Designing a minibinder for a DUF6894 domain-containing protein

The target is a DUF6894 domain-containing protein from Alphaproteobacteria.

Target sequence: MPRYYFDIDDIEKRPDDEGEELEGLNAARIHAVTLSGELLKNFPDRFWSVGQWNVSCRDETGLILFVLHFFAQEAPAMGIPRGQAHERP

Starting binder: MPRYREFLDAFLDNFDESAFDLLAAIADLLLDDEDDGYFEIEIVDNVEGVTYYIYVYPNGDFEIERRRRS

The two are predicted to dock like this:
């Protein structure tokens, strides 16, 4: 089975040296979201102190297959409309 | 939690409307706690060439945009 590596970058960089043998890319996506949800649920104080997280999935060659970016933003004092947060890059 | 796993399967097959309930539930755990900000999730999928932008607000509302790149 392919092996996937899930690096967490929050307060500190924690590269995954061990990895997980998973059935394929969809299983890796499930694992990444599951891991992210558990981190958010179990360590909310860390999330708010950093304000930003990344969970990256790499294959055995080091190629980054996908990244989950998590951002906590404070409401603007001016009440900026919610839609403006996703302006295109 | 076991319910997250079942929902994640559907979510990852189809980063679509049906997966938003899980993302909203995750954000509710973080946003209901006196926070008056908002939560943003960007999922950059290099294999499919798609980026998801998900914005979750304190009242549990959320927006999603899906953009194909290549």
């Amino acid at each position: 089975m392919p092996r996937y590596y899930f690096d967490i970058d929050d307060i500190e960089k924690r590269p995954d040296d061990e990895g997980e043998e998973l059935e394929g890319l969809n299983a890796a996506r499930i694992h990444a979201v599951t891991l992210s949800g558990e981190l958010l649920k179990n360590f909310p104080d860390r999330f708010w102190s950093v304000g930003q997280w990344n969970v990256s999935c790499r294959d055995e060659t080091g190629l980054i297959l996908f990244v989950l970016h998590f951002f906590a933003q404070e409401a603007p004092a001016m009440g900026i409309p919610r839609g403006q947060a996703h302006e295109r890059p | 939690m076991p319910r997250y796993r079942e929902f994640l399967d559907a979510f990852l097959d189809n980063f679509d409307e049906s997966a938003f309930d899980l993302l909203a539930a995750i954000a509710d755990l973080l946003l209901d706690d006196e926070d008056d900000g908002y939560f943003e999730i960007e999922i950059v999928d290099n294999v499919e060439g798609v980026t998801y932008y998900i914005y979750v607000y304190p009242n549990g509302d959320f927006e999603i945009e899906r953009r194909r790149r290549s």

Every structure and outcome here is predicted, and none rests on a binding measurement.

What happens when the binder's phenylalanine 11 goes to tyrosine, phenylalanine 15 to leucine, tyrosine 38 to asparagine and valine 47 to leucine?

Prediction: The variant ranks lower than the starting design and has no reliable pose. The original residues touch the target's Val33, Arg29, Gln73 and Leu25, respectively, so several contacts are at risk together.

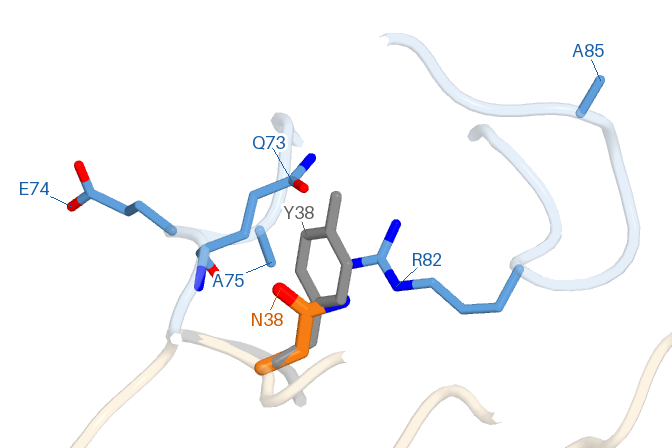
Tyrosine 38 to asparagine near target Gln73, Glu74 and Ala75, with the old side chain gray, the new one orange and target residues blue. Throughout, dashed lines are the polar contacts of just the one model drawn; the text follows the consensus of the predictions, so the two can differ.

What about isoleucine 41 to glutamine, glutamate 42 to leucine, valine 44 to asparagine and valine 47 to leucine?

Prediction: Modelled binding is much weaker, and the pose is uncertain. Binder Glu42 and Val44 pair backbones with target His69 and Val67, while Ile41 rests on target Phe70. Glutamine may be too polar there, and asparagine generally suits strands poorly.

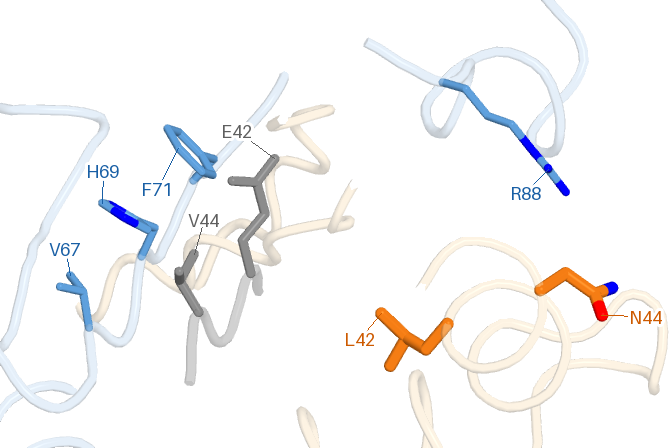
Glutamate 42 to leucine and valine 44 to asparagine, overlaid on the earlier pose near target Val67, His69 and Phe71.

How does the binder fare with leucine 31 to isoleucine, phenylalanine 39 to arginine, isoleucine 41 to valine and glutamate 48 to serine?

Prediction: It ranks higher and becomes the best design so far. Arg39 lies against target Trp48 and Ala72, replacing phenylalanine's contacts with Leu40, Phe47 and Phe70. Val41 still meets target Phe70, and position 31 stays off the interface. Ser48 gives up a salt bridge to target Arg29, so the contacts do not readily explain the gain.

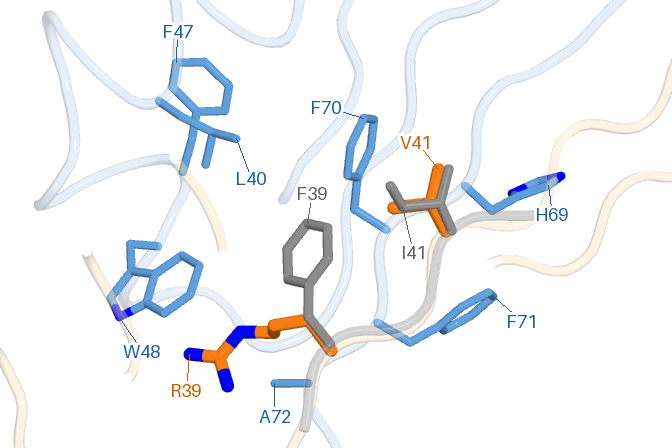
Phenylalanine 39 to arginine and isoleucine 41 to valine near target Phe47, Trp48, Phe70 and Ala72.

What follows from leucine 8 to isoleucine, aspartate 33 to lysine, arginine 39 to isoleucine and glutamate 42 to lysine?

Prediction: Computed binding is stronger, and all four mutations are carried forward. Ile39 nestles against target Phe47 and Trp48, and Lys33 leans on that tryptophan where aspartate made a hydrogen bond. Lys42 preserves the pairing with target His69, and Ile8 makes no lasting contact. Nonpolar cover for the aromatic rings may help, though no mutation is isolated.

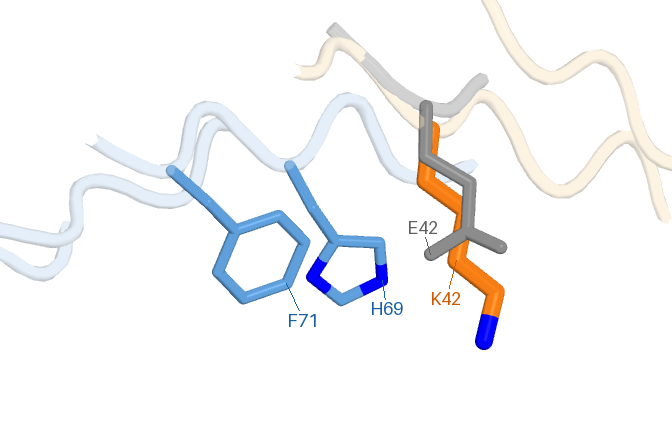
Glutamate 42 to lysine beside target His69 and Phe71.

What if leucine 22 goes to lysine, lysine 33 to tyrosine, lysine 42 to aspartate and aspartate 45 to phenylalanine?

Prediction: This step ranks far below the best design so far, with no dependable pose. Binder Leu22 sits among target Val33, Ser36 and Phe70, where burying a charge is probably costly. Phe45 also cannot reproduce aspartate's salt bridge to target Arg29.

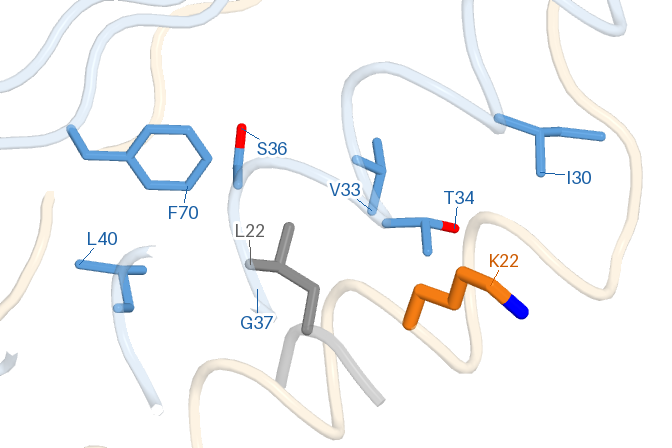
Leucine 22 to lysine near target Val33, Ser36 and Phe70.

What is the effect of phenylalanine 11 to isoleucine, lysine 33 to leucine, lysine 42 to asparagine and aspartate 45 to arginine?

Prediction: The step is predicted to impair binding severely. Arg45 puts a positive charge beside target Arg29, plausibly turning attraction into repulsion. Ile11 loses phenylalanine's contacts with target Arg29, Val33 and Phe66, while Leu33 and Asn42 keep their partners.

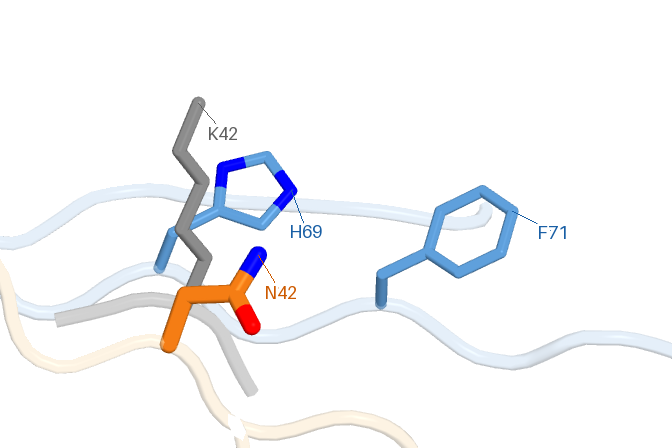
Lysine 42 to asparagine beside target His69 and Phe71.

What does alanine 25 to tyrosine do alone?

Prediction: The rank is essentially unchanged, and alanine stays. From the binder's second helix, tyrosine keeps the contact with target Gly37 and also reaches Lys41. There seems to be room for a ring but little reward for it.

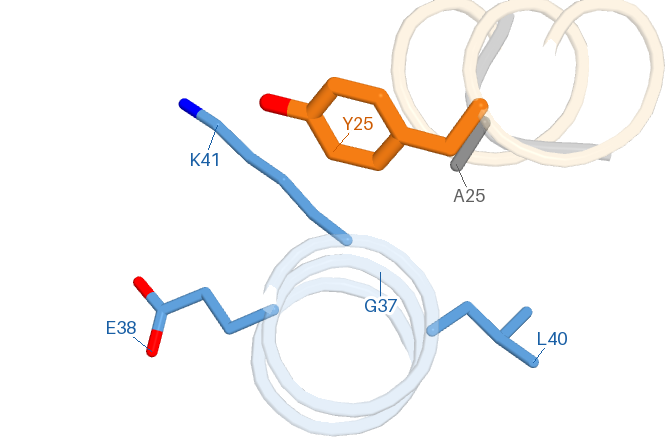
Alanine 25 to tyrosine near target Gly37 and Lys41.

How about leucine 12 to lysine, lysine 33 to arginine, tyrosine 38 to histidine and tyrosine 57 to leucine?

Prediction: Predicted binding is weaker. Lys12 loses leucine's packing against target Arg29 and Ile30, perhaps because it shares the arginine's charge. His38 holds on to target Gln73 but not Glu74. Arg33 stays on target Trp48, and Leu57 newly touches target Ile80.

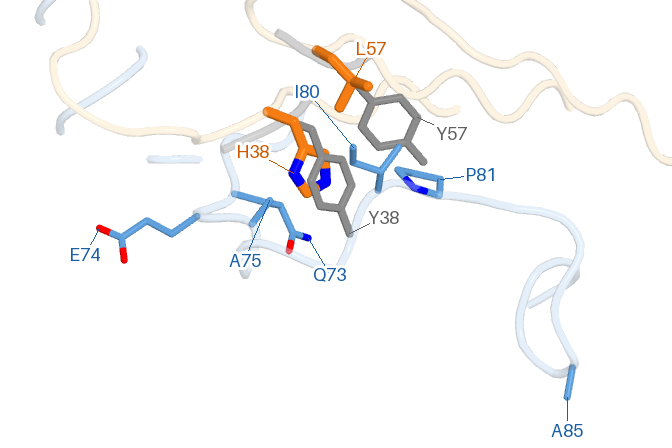
Tyrosine 38 to histidine and tyrosine 57 to leucine near target Gln73, Glu74 and Ile80.

What comes of leucine 12 to glutamine, isoleucine 39 to serine, aspartate 45 to glutamate and tyrosine 55 to valine?

Prediction: The design ranks much lower and cannot be placed with confidence. Polar residues replace the binder's nonpolar contacts with target Ile30, Phe47 and Trp48. Glu45 retains the charge that suits target Arg29, but its longer side chain cannot be judged separately.

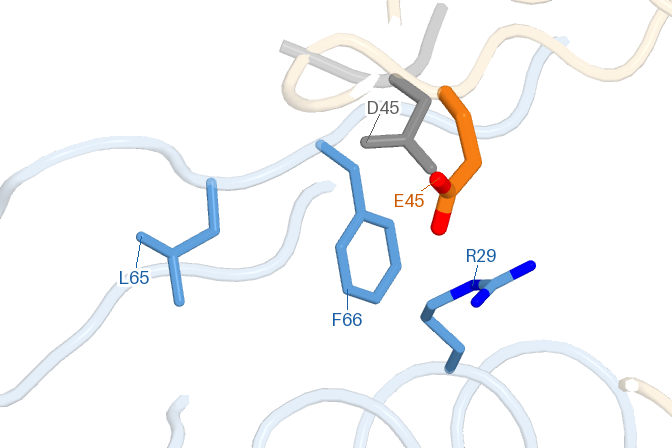
Aspartate 45 to glutamate near target Arg29, Leu65 and Phe66.

What happens with aspartate 13 to phenylalanine, aspartate 36 to proline, tyrosine 38 to histidine and isoleucine 39 to tyrosine?

Prediction: Binding is predicted to be far weaker. Tyr39 leaves target Phe47, spreads over Leu40, Trp48 and Phe70 through Ala72, and hydrogen-bonds to Trp53. His38 again misses target Glu74, while Phe13 and Pro36 only graze the surface. Tyrosine's wider reach does not ensure a better design.

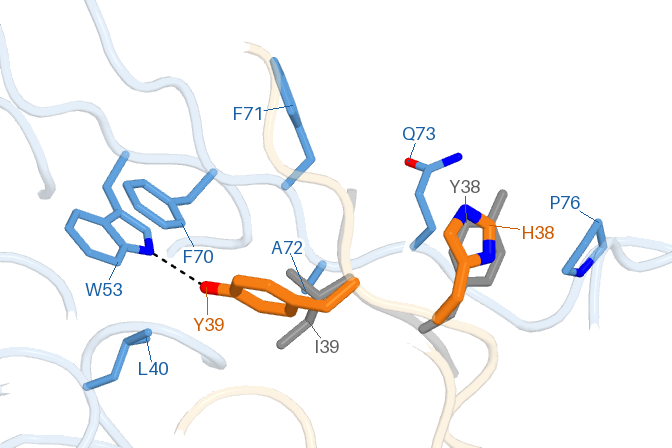
Isoleucine 39 to tyrosine and tyrosine 38 to histidine near target Leu40, Trp53, Phe70 and Gln73.

Where do aspartate 36 to glutamate, lysine 42 to tyrosine, valine 44 to tryptophan and glutamate 65 to arginine leave the binder?

Prediction: It ranks lower. Glu36 gains a backbone hydrogen bond to target Ala75, and Trp44 adds packing against target Ile64, Phe66 and Val67. Tyr42 maintains the strand pairing, and position 65 stays off the interface. These contacts do not explain the decline.

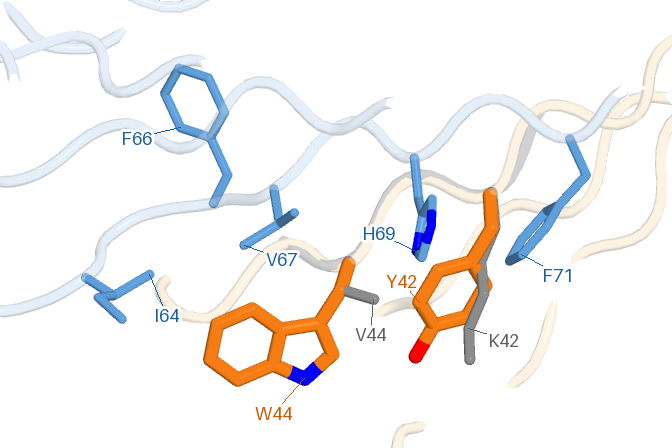
Valine 44 to tryptophan and lysine 42 to tyrosine near target Ile64, Phe66, Val67 and His69.

What about lysine 33 to methionine, isoleucine 43 to methionine, valine 47 to leucine and glutamate 63 to histidine?

Prediction: Together they are expected to impair binding sharply. The methionines keep their target partners, Trp48 and Leu68, and His63 makes no stable contact. Leu47 only brushes target Leu25, whereas valine fits against both Leu25 and Leu65. All three variants with Leu47 rank lower, hinting that this loop position prefers the smaller residue.

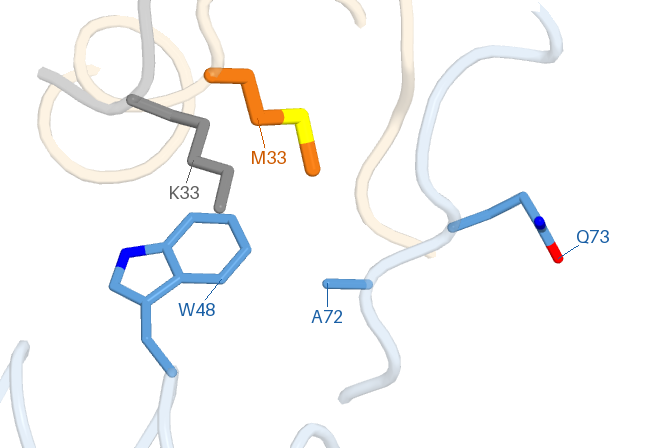
Lysine 33 to methionine near target Trp48, Ala72 and Gln73, with the old binder overlaid on the new pose.

How do serine 18 to threonine, aspartate 36 to glutamate, aspartate 45 to valine and asparagine 46 to threonine fare?

Prediction: Computed binding is much weaker, with the pose unresolved. Val45 cannot form a salt bridge with target Arg29, and Thr46 replaces an asparagine that hydrogen-bonds to the backbone of target Ile64 and Leu65. These seem likelier causes than positions 18 and 36, which hardly touch the target.

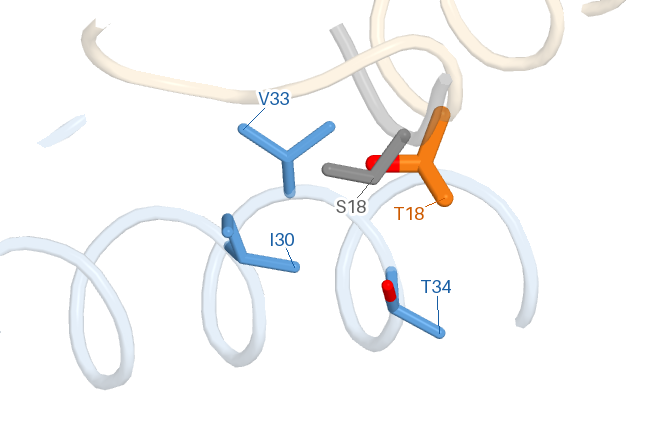
Serine 18 to threonine near target Ile30, Val33 and Thr34.

What does serine 48 to aspartate do by itself?

Prediction: It is predicted to improve binding, and the variant becomes the best design so far. Serine makes no lasting contact from this loop, while aspartate joins binder Asp45 in forming salt bridges to target Arg29. The restored negative charge probably drives the gain, though binder Ala25 and Ile26 also pick up contacts.

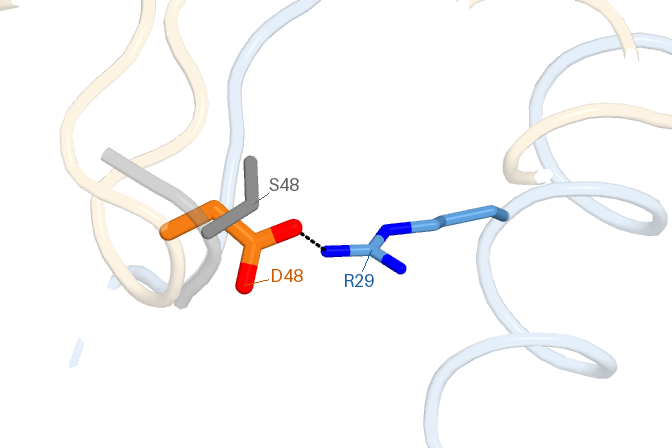
Serine 48 to aspartate beside target Arg29.

What if tyrosine 4 goes to phenylalanine, aspartate 16 to serine, glycine 37 to serine and valine 41 to isoleucine?

Prediction: The variant ranks lower, and its pose shifts. Ser37 gains a hydrogen bond to the backbone of target Ala75, Ile41 stays on target Phe70, and Phe4 is off the interface. However, Ser16 scarcely reaches target Ile30, which aspartate rests against, and binder Ile26 leaves target Phe70.

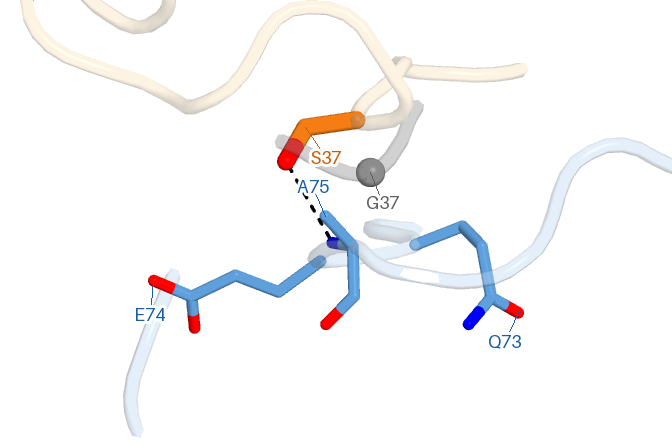
Glycine 37 to serine near target Gln73, Glu74 and Ala75.

What results from aspartate 13 to tyrosine, asparagine 14 to glutamine, aspartate 16 to tryptophan and leucine 29 to tryptophan?

Prediction: Modelled binding is far weaker. Gln14 loses the hydrogen bond to target Arg29, Trp16 leaves target Ile30, and Tyr13 makes no steady contact. Trp29 keeps target Pro44 and Trp48 but loses Phe47. The binder shifts, and its Leu30, Lys33 and Asp35 come off Trp48, possibly through crowding.

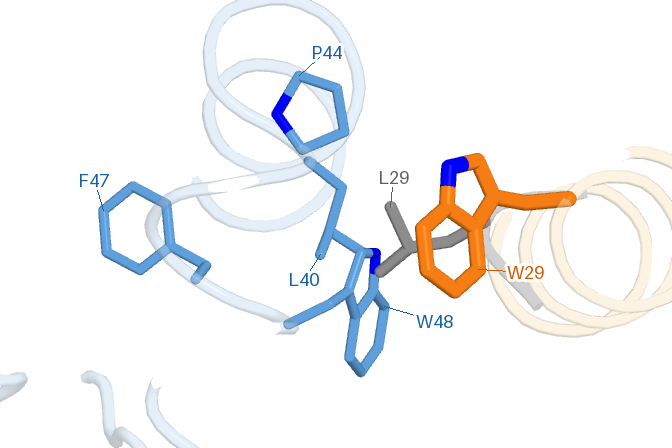
Leucine 29 to tryptophan near target Pro44, Phe47 and Trp48.

And methionine 1 to serine, leucine 29 to alanine, glycine 37 to serine and valine 41 to isoleucine?

Prediction: This step ranks lower, also with a shifted pose. Ala29 makes a backbone hydrogen bond to target Trp48 but seems too small to replace leucine's packing against Pro44, Phe47 and Trp48. Ser37 and Ile41 behave as before, and Ser1 is off the interface.

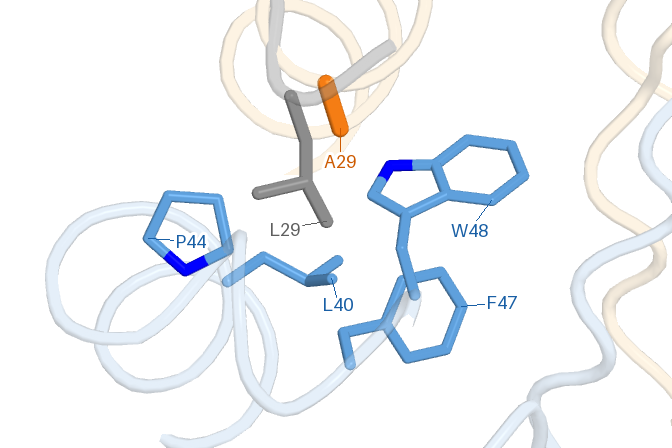
Leucine 29 to alanine near target Pro44, Phe47 and Trp48.

What happens with tyrosine 4 to phenylalanine, glycine 37 to aspartate, lysine 42 to glutamate and asparagine 46 to aspartate?

Prediction: The mutations are predicted to impair binding, and the pose moves. Asp46 still pairs with target Leu65 but loses the hydrogen bond to Ile64, probably because it lacks asparagine's amide donor. Asp37 meets the similarly charged target Glu74, while Glu42 stays paired with target His69.

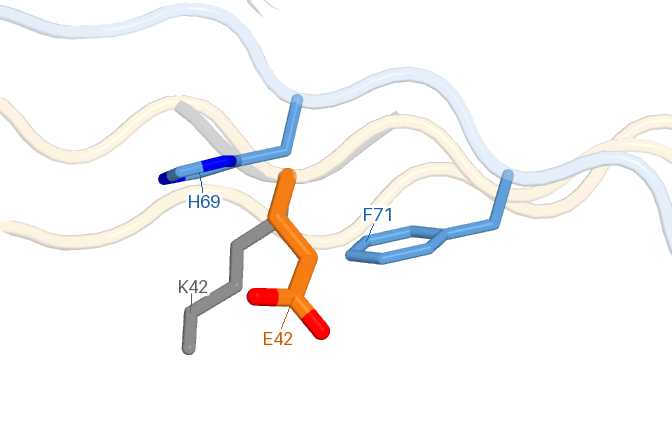
Lysine 42 to glutamate beside target His69 and Phe71.

What does aspartate 16 to serine do alone?

Prediction: Predicted binding is weaker. The shorter side chain loses contact with target Ile30, suggesting that this binder loop contributes to the fit. The mutation may also account for some of the earlier decline in the group that included it.

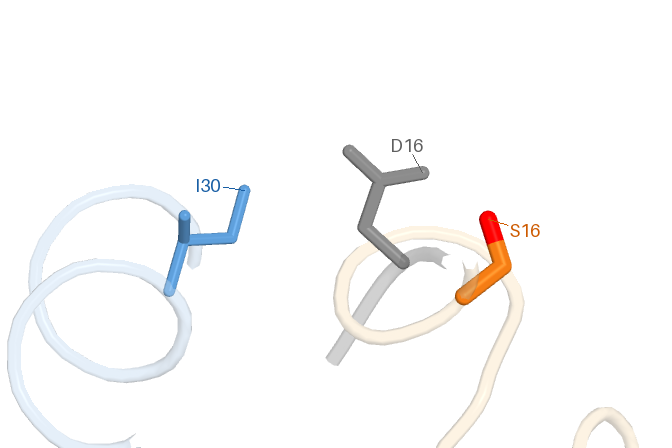
Aspartate 16 to serine beside target Ile30.

The overall best is the design made by serine 48 to aspartate. It has a confidently predicted interface and ranks far above the start, from which it differs at Ile8, Ile31, Lys33, Ile39, Val41, Lys42 and Asp48.

Final binder: MPRYREFIDAFLDNFDESAFDLLAAIADLLIDKEDDGYIEVKIVDNVDGVTYYIYVYPNGDFEIERRRRS

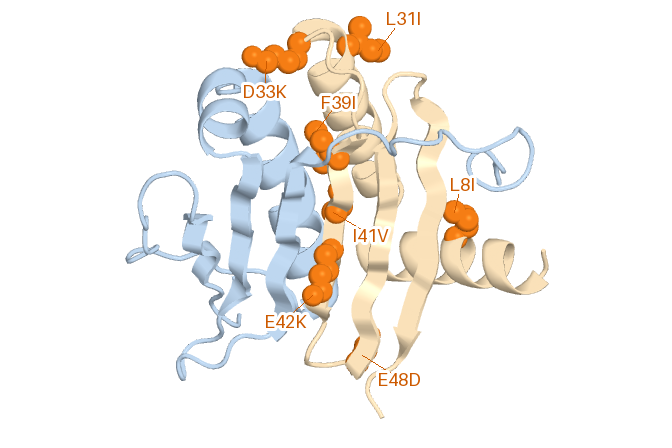
The final complex, with the target pale blue, the binder pale orange and side chains that differ from the start as orange spheres.

The predictions favor a binder strand, residues 38 to 45, that pairs with the target's Val67 through Gln73, with Asn46 continuing the hydrogen bonding to target Ile64 and Leu65. They favor moderately sized nonpolar side chains on the target's hydrophobic face: Leu22, Ile26 and Val41 on Phe70, Leu29 and Ile39 on Phe47 and Trp48, Ile43 on Leu68, and Val47 on Leu25 and Leu65. Target Arg29 is best met by negative charge from Asp45 and Asp48 and a hydrogen bond from Asn14, with binder Asp16 retained beside target Ile30.

The predictions disfavor replacing Asp45, placing positive charge near target Arg29, making position 22 or 41 polar, resizing Leu29 or Val47, and adding bulk merely to gain contacts. Only the effects at positions 16, 25 and 48 come from single mutations, so the other preferences are less certain.